Mutating a minibinder against a bacterial rhodanese-related sulfurtransferase

The binder covers a patch of a bacterial rhodanese-related sulfurtransferase where a short helical stretch, several strand positions and their neighbouring loops come together. This surface is largely polar and rich in acidic side chains, with a few hydrophobic ones among them.

Target sequence: MDELQRLQHWYRKQCNEDWEHTFGVTIETLDNPGWHVSIDLIETELEQKPFASISHGDSEDDADWIICTVEKSQFVASGGAGNLTELLGVFLSWAEA

Starting binder, a helical protein of 82 residues: SNYSDEEVREMIEEAIAAAKRMKANPNDKEAEEVMRRIYRIFEKSHALRKRFFKMLREYDEYEELARDINAALRIAKERLRQ

This is the structural model for those sequences.
């Protein structure tokens, strides 16, 4: 199952006629260029799950770079224009572990 | 929706105050009425509800505020369904 299908599966599990009216997933582009991903964790099974921040590359110097953190009960990730699948993969590997 | 950012911020401040009062006193009918009004607005626009919480995220105590406001909204929702 590819990253997009796994993300859809995770999102559907959160949908309960309440959570999805307040929270969700945002994927948008950056002018670096790149991607920004935010995923709300409040009232999910991940809310209190520890996350070890992950990064590689340099957003100012490299085309291939990522930064992934959890802060304020939100998974927050950014990466280069070719890194969207990797950003989603980081989240999903953590969520599924 | 037709709400300006300033109007959404005002709604956020009202919700924070009302949720805090309801947390301290579950029978605070004045605070409950504020939350019921906000819930009715959100029922008409899920996009506005999402925008509200996105703007709420800029607050330092976001996690506690979001949980408290959602709890108050659940109470307001329950009372409207009765």
């Amino acid at each position: 199952m590819d990253e997009l299908q796994r993300l859809q599966h995770w999102y559907r599990k959160q949908c309960n006629e309440d959570w999805e009216h307040t929270f969700g997933v945002t994927i948008e582009t950056l002018d670096n260029p790149g991607w920004h991903v935010s995923i709300d964790l409040i009232e999910t099974e991940l809310e209190q799950k520890p996350f070890a921040s992950i990064s590689h590359g340099d957003s100012e110097d490299d085309a291939d770079w990522i930064i992934c953190t959890v802060e304020k009960s939100q998974f927050v990730a950014s990466g280069g224009a070719g890194n969207l699948t990797e950003l989603l993969g980081v989240f999903l590997s953590w969520a599924e572990a | 929706s037709n709400y300006s950012d300033e109007e959404v911020r005002e709604m956020i401040e009202e919700a924070i105050a009302a949720a805090k009062r309801m947390k301290a006193n579950p029978n605070d009918k004045e605070a409950e009425e504020v939350m019921r009004r906000i819930y009715r607005i959100f029922e008409k626009s899920h996009a506005l509800r999402k925008r509200f919480f996105k703007m709420l995220r800029e607050y330092d105590e976001y996690e506690e505020l979001a949980r408290d406001i959602n709890a108050a909204l659940r109470i307001a929702k329950e009372r409207l369904r009765q």

All structures and binding changes here come from a computer model's assessment of each mutant's interface, and none is measured. Each mutant is built on and compared with the best design so far, called the reference. Residues belong to the binder unless marked as the target's.

1. Q: What do A15G and R57Y do together? A: The mutant scores above the starting design. Position 15, in helix 1, has no stable contact with the target before or after. In helix 3, Y57 gives up the arginine's hydrogen bonds to the backbone of target E71 and K72, but still lies against target K72 and Q74, bonding to the first through its own backbone and also to the second. The ring may fit this surface better, though its effect cannot be separated from that of A15G. Both mutations are kept.

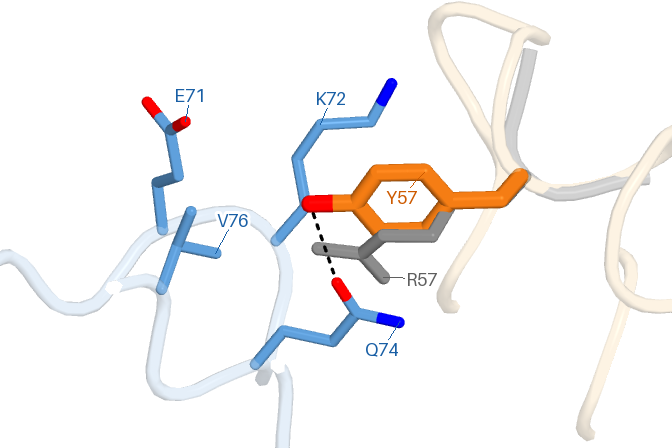
R57Y beside target E71, K72, Q74 and V76, with the old side chain in gray, the new one in orange and target residues in blue. Dashes in these pictures mark polar contacts in a single prediction; the text counts only contacts that most of the models share.

2. Q: How does N70L fare? A: It is a predicted gain. In helix 4, the asparagine's hydrogen bond to target T22 gives way to leucine resting against target F23. Covering an aromatic ring with a hydrophobic side chain is probably worth more than a polar bond that competes with water. Elsewhere, R49 forms a salt bridge with target D18, and K50 settles against target T22. L70 joins the reference.

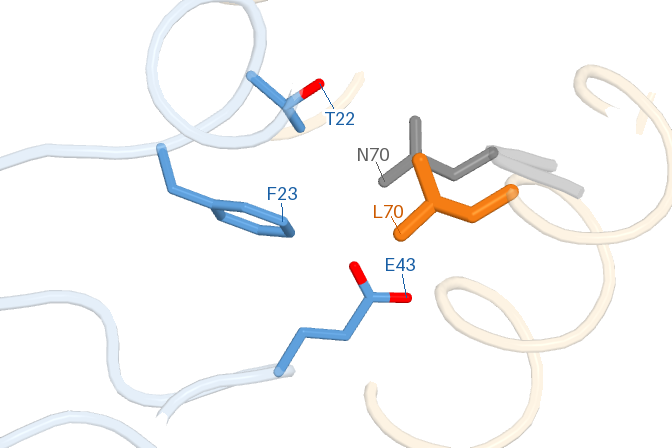
N70L with target T22, F23 and E43.

3. Q: What follows from R49Q, A76V and R81K? A: The set is expected to enhance affinity. Q49, in helix 3, loses the salt bridge to target D18 while keeping the contact with target H21 and the hydrogen bond to target T22. Positions 76 and 81, in helix 4, make no lasting contact with the target. The contacts do not explain the gain, but all three mutations carry forward.

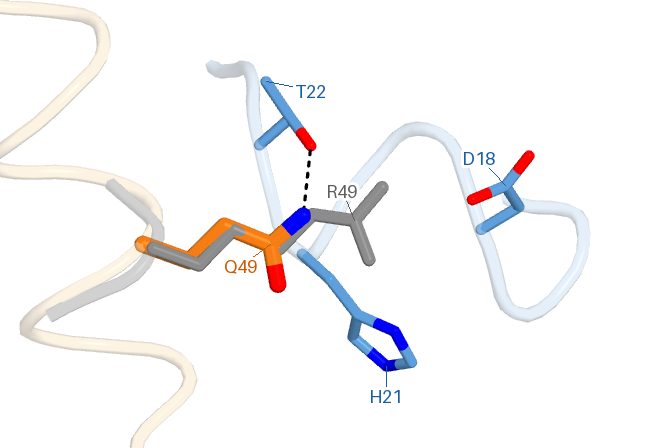
R49Q with target D18, H21 and T22.

4. Q: What happens with E63D alone? A: It scores far below the reference. D63, in helix 4, still touches target K72 and hydrogen-bonds to target S73, but no longer packs against that serine. The backbone of loop residue Y59 also loses its bond to target K72. Since the charge is unchanged, the glutamate's extra reach seems to matter. E63 stays.

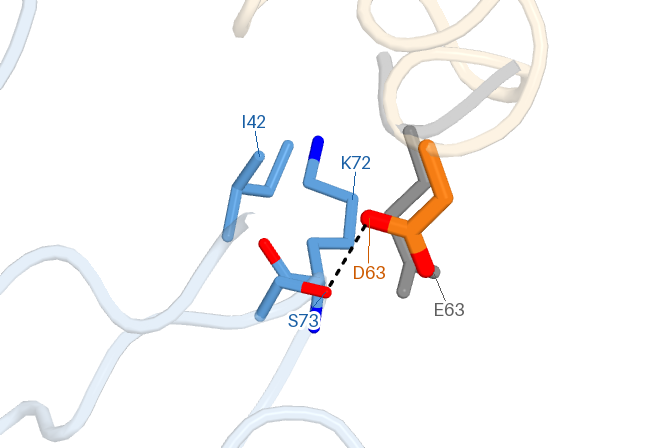
E63D near target I42, K72 and S73.

5. Q: How do E63G, R67A and R74K affect the design? A: They bring a large predicted loss, and the model cannot place the binder reliably. In the reference, these helix 4 residues all meet the target: E63 lies against target K72 and S73, R67 pairs with target E47, and R74 with target D18 and E43. Glycine and alanine cannot supply such side-chain interactions, a likely cause, although each mutation's share is unknown. None is kept.

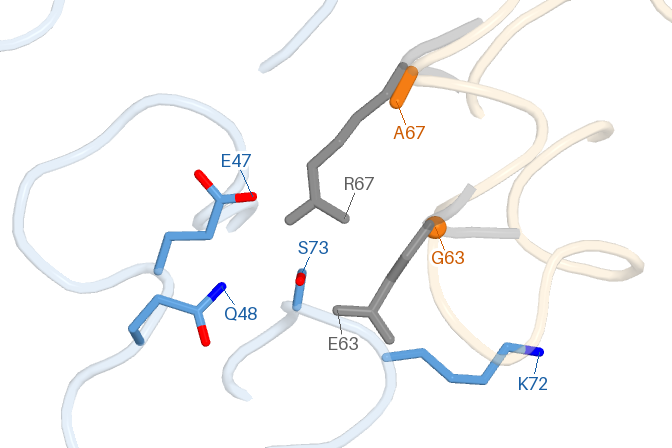
E63G and R67A laid onto the reference's pose, with target E47, Q48, K72 and S73.

6. Q: What about K50I, Y57L and R67K? A: These are expected to reduce affinity sharply. With no dependable arrangement predicted, only the old contacts offer clues. In the reference, K50 hydrogen-bonds to the backbone of target E20, and Y57 now bonds to the backbone of target E71 as well as to target Q74. Isoleucine and leucine side chains form no hydrogen bonds, and lysine may reach target E47 less well than arginine. The reference stands.

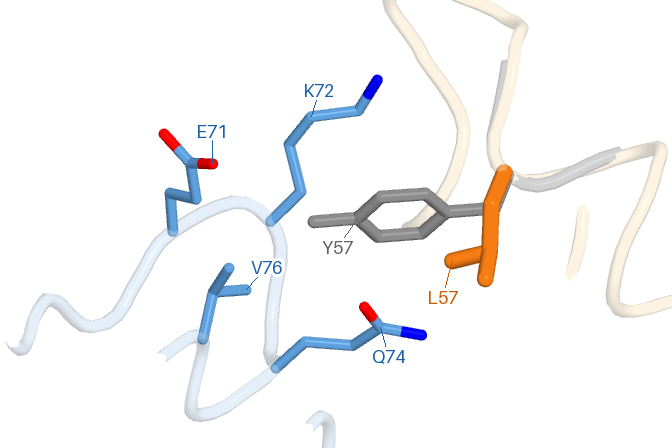
Y57L laid onto the reference's pose, with target E71, K72, Q74 and V76.

7. Q: Where do K50I, F53Y and Y57E leave the binder? A: It scores far below the reference, and its position on the target becomes uncertain. Helix 3 loses the lysine's amine, gains a hydroxyl on the ring that lay against target T22, and trades Y57 for an acid facing an already acidic surface. Any of these could contribute, and all are dropped.

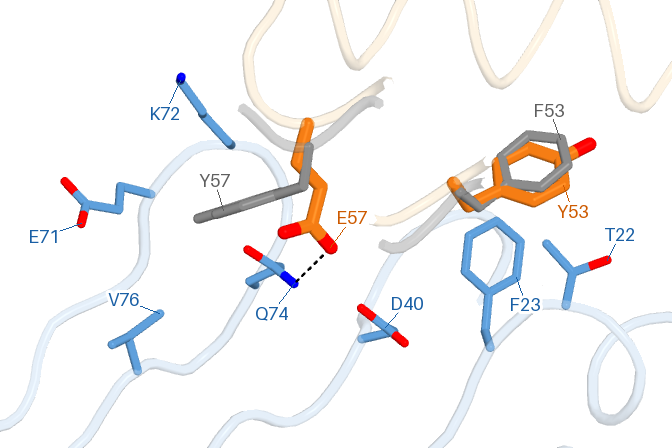
Y57E and F53Y with target T22, F23, D40, E71, K72, Q74 and V76.

8. Q: What is the effect of D60G, E63Q and R74I? A: The trio is expected to hurt badly, and no trustworthy complex emerges. Loop residue D60 only grazes target K72, whereas E63 and R74 are firmly engaged. Isoleucine cannot replace the salt bridges to target D18 and E43, which is one plausible cause; neutralising position 63 or loosening the loop are others. The reference is unchanged.

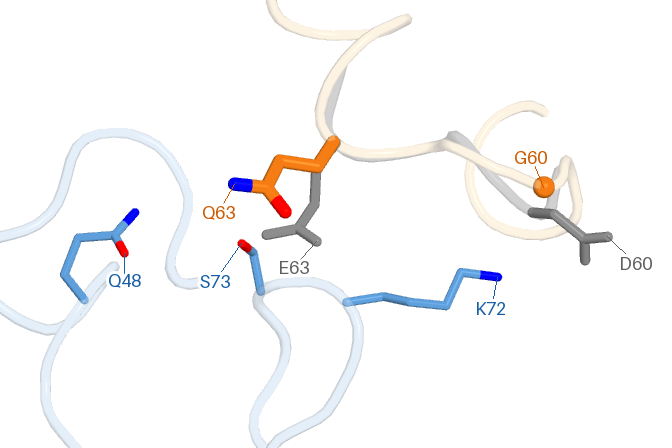
E63Q and D60G laid onto the reference's pose, with target Q48, K72 and S73.

9. Q: How does a mutant with Y39L, Y57R and E63D compare? A: It shows a large predicted loss. Position 39, in helix 2, has no persistent target contact. R57 no longer packs against target K72, nor D63 against target S73. K50 and K54 also lose their hydrogen bonds to target E20 and T26 respectively, and Y62 leaves target I42. Given its effect alone, E63D may account for much of this. The mutant is set aside.

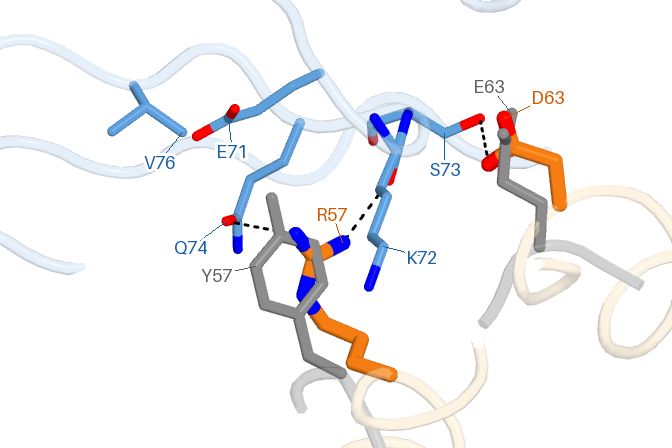
Y57R and E63D with target E71, K72, S73, Q74 and V76.

10. Q: What comes of K50R, K54N and R67M? A: The combination scores far below the reference. R50 lies along target H21, T22 and F23 but lacks the lysine's bond to the backbone of target E20. The shorter N54 loses target T26, and uncharged M67 merely brushes target E47. Each mutation removes a polar interaction, so the cost may be shared. None carries forward.

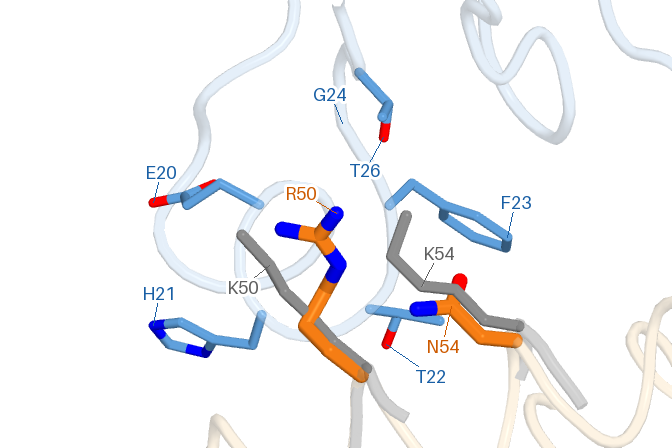
K50R and K54N with target E20, H21, T22, F23, G24 and T26.

11. Q: How does the design respond to K54R, A66V and R74Y? A: Affinity is expected to fall steeply, and the model finds no convincing placement. Tyrosine removes the positive charge that paired with target D18 and E43. Valine might crowd target I42, which A66 only just reaches, and arginine might disturb the bond to target T26. These possibilities remain unresolved, and the reference is retained.

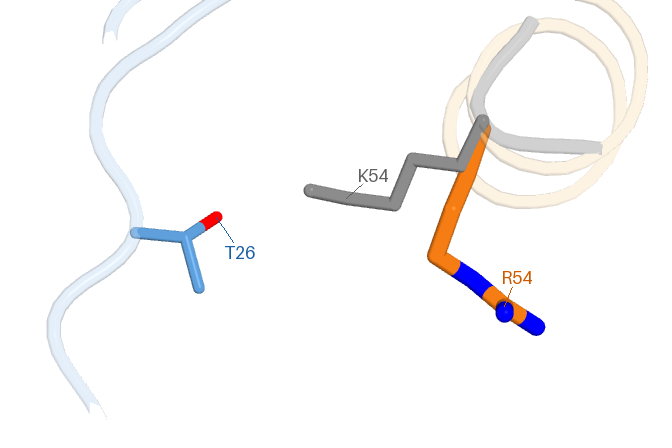
K54R laid onto the reference's pose, with target T26.

12. Q: What does K50F do by itself? A: It causes a large predicted loss, leaving the binding geometry in doubt. Lysine rests against target H21 and T22 while hydrogen-bonding to the backbone of target E20. Phenylalanine is bulkier, uncharged and unable to donate that bond, which suggests that the site suits a slender chain with a charged tip. K50 stays.

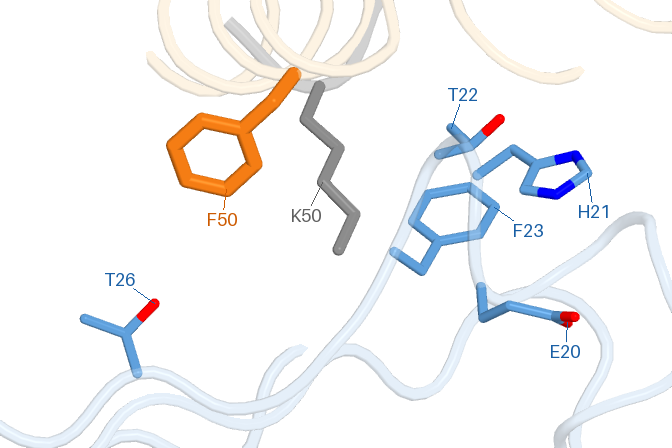
K50F laid onto the reference's pose, with target E20, H21, T22, F23 and T26.

13. Q: What if Q49R and Y57R restore two starting residues? A: The mutant scores below the reference. R49 touches target H21 but loses the bond to target T22 without recovering the salt bridge to target D18. R57 and Y62 both stop packing against target K72, and K54 loses target T26. This agrees with mutants 1 and 3, though it isolates neither position. Q49 and Y57 remain.

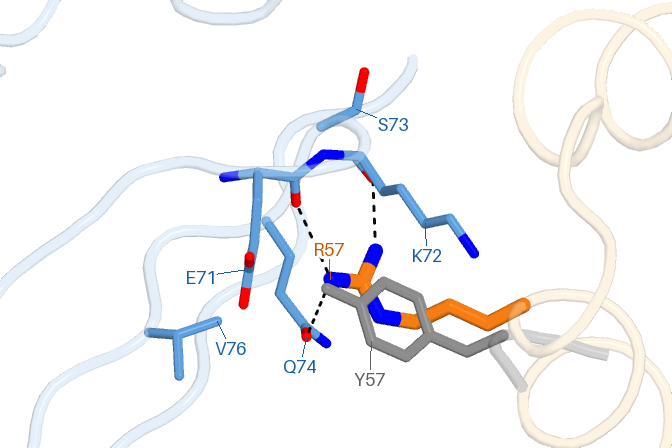
Y57R with target E71, K72, S73, Q74 and V76.

14. Q: How do K50Q and Y57L fare as a pair? A: They are expected to hurt greatly, and the predicted complex is too uncertain to read. Glutamine can donate a hydrogen bond, but it is neutral and may be too short for the backbone of target E20. Leucine lacks tyrosine's flat ring and hydroxyl beside target E71, K72 and Q74. Either could be responsible, and neither is adopted.

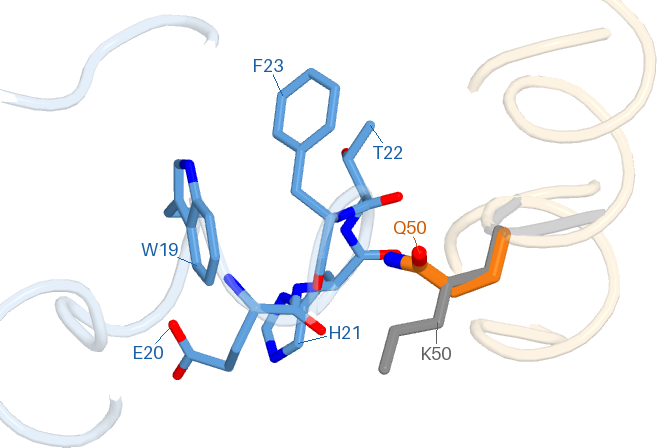
K50Q laid onto the reference's pose, with target W19, E20, H21, T22 and F23.

15. Q: What results from Q49Y with K50R? A: The pair scores far below the reference. Y49 leans on target T22 without hydrogen-bonding to it and leaves target H21. R50 again misses the backbone of target E20, and K54 loses target T26, although F53 gains contact with target F23. Positive charge alone may be insufficient at position 50, but Q49Y clouds that inference. Both are discarded.

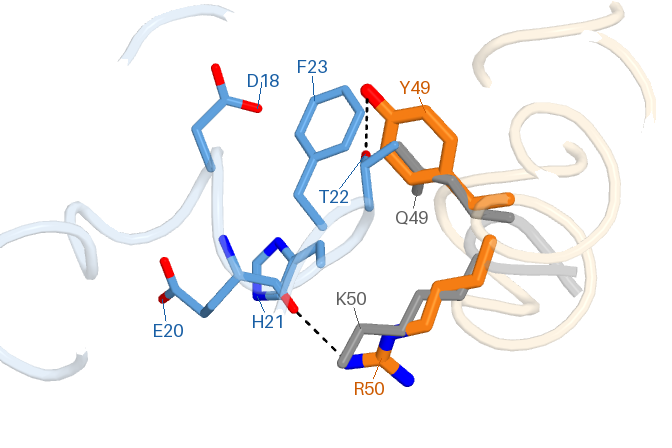
K50R and Q49Y with target D18, E20, H21, T22 and F23.

16. Q: What does Y57E do on its own? A: It is expected to reduce affinity greatly. E57 keeps a hydrogen bond to target Q74 but loses the ring's packing and the bonds to target E71 and K72, while K54 loses target T26. Its negative charge also sits near target D40, so repulsion probably adds to the cost. Y57 is retained.

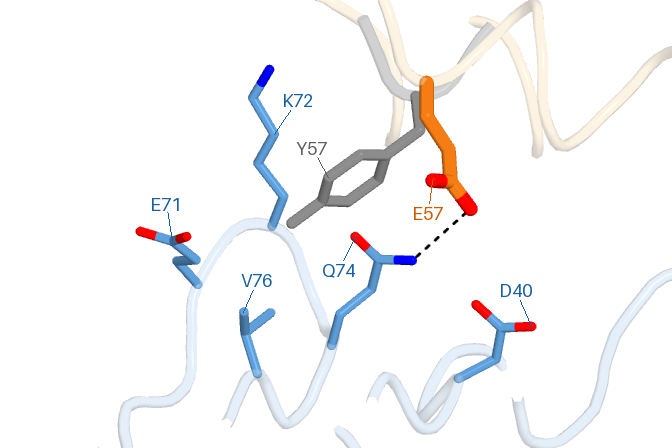
Y57E with target D40, E71, K72, Q74 and V76.

The best design overall is mutant 3, carrying A15G, R49Q, R57Y, N70L, A76V and R81K. It scores far above the start, and its interface is predicted with confidence.

Final sequence: SNYSDEEVREMIEEGIAAAKRMKANPNDKEAEEVMRRIYRIFEKSHALQKRFFKMLYEYDEYEELARDILAALRIVKERLKQ

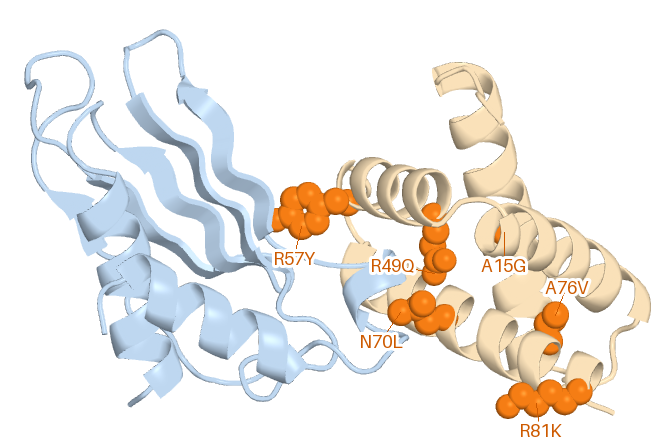
The whole final complex, with the target in pale blue, the binder in pale orange and side chains that differ from the start as orange spheres.

The predictions favor a binder that meets this target with helices 3 and 4. On helix 3, they prefer lysine at 50, reaching the backbone of target E20, and tyrosine at 57, lying against target K72 and Q74. H46, Q49 and F53 cover target H21 and T22, and K54 bonds to target T26, though none of these is tested alone. On helix 4, they prefer the full length of glutamate at 63, beside target K72 and S73, and hydrophobic leucine at 70, against target F23. Y62 covers target I42, while arginines at 67 and 74 complement the target's acids E47, D18 and E43; support for those arginines comes only from combined mutations.

The clearest things to avoid, by these predictions, are phenylalanine at 50, an acid at 57 and a shorter acid at 63. Every mutant that replaces K50, Y57 or E63 scores below its reference, even when the charge is preserved, so reach and shape appear to matter alongside charge.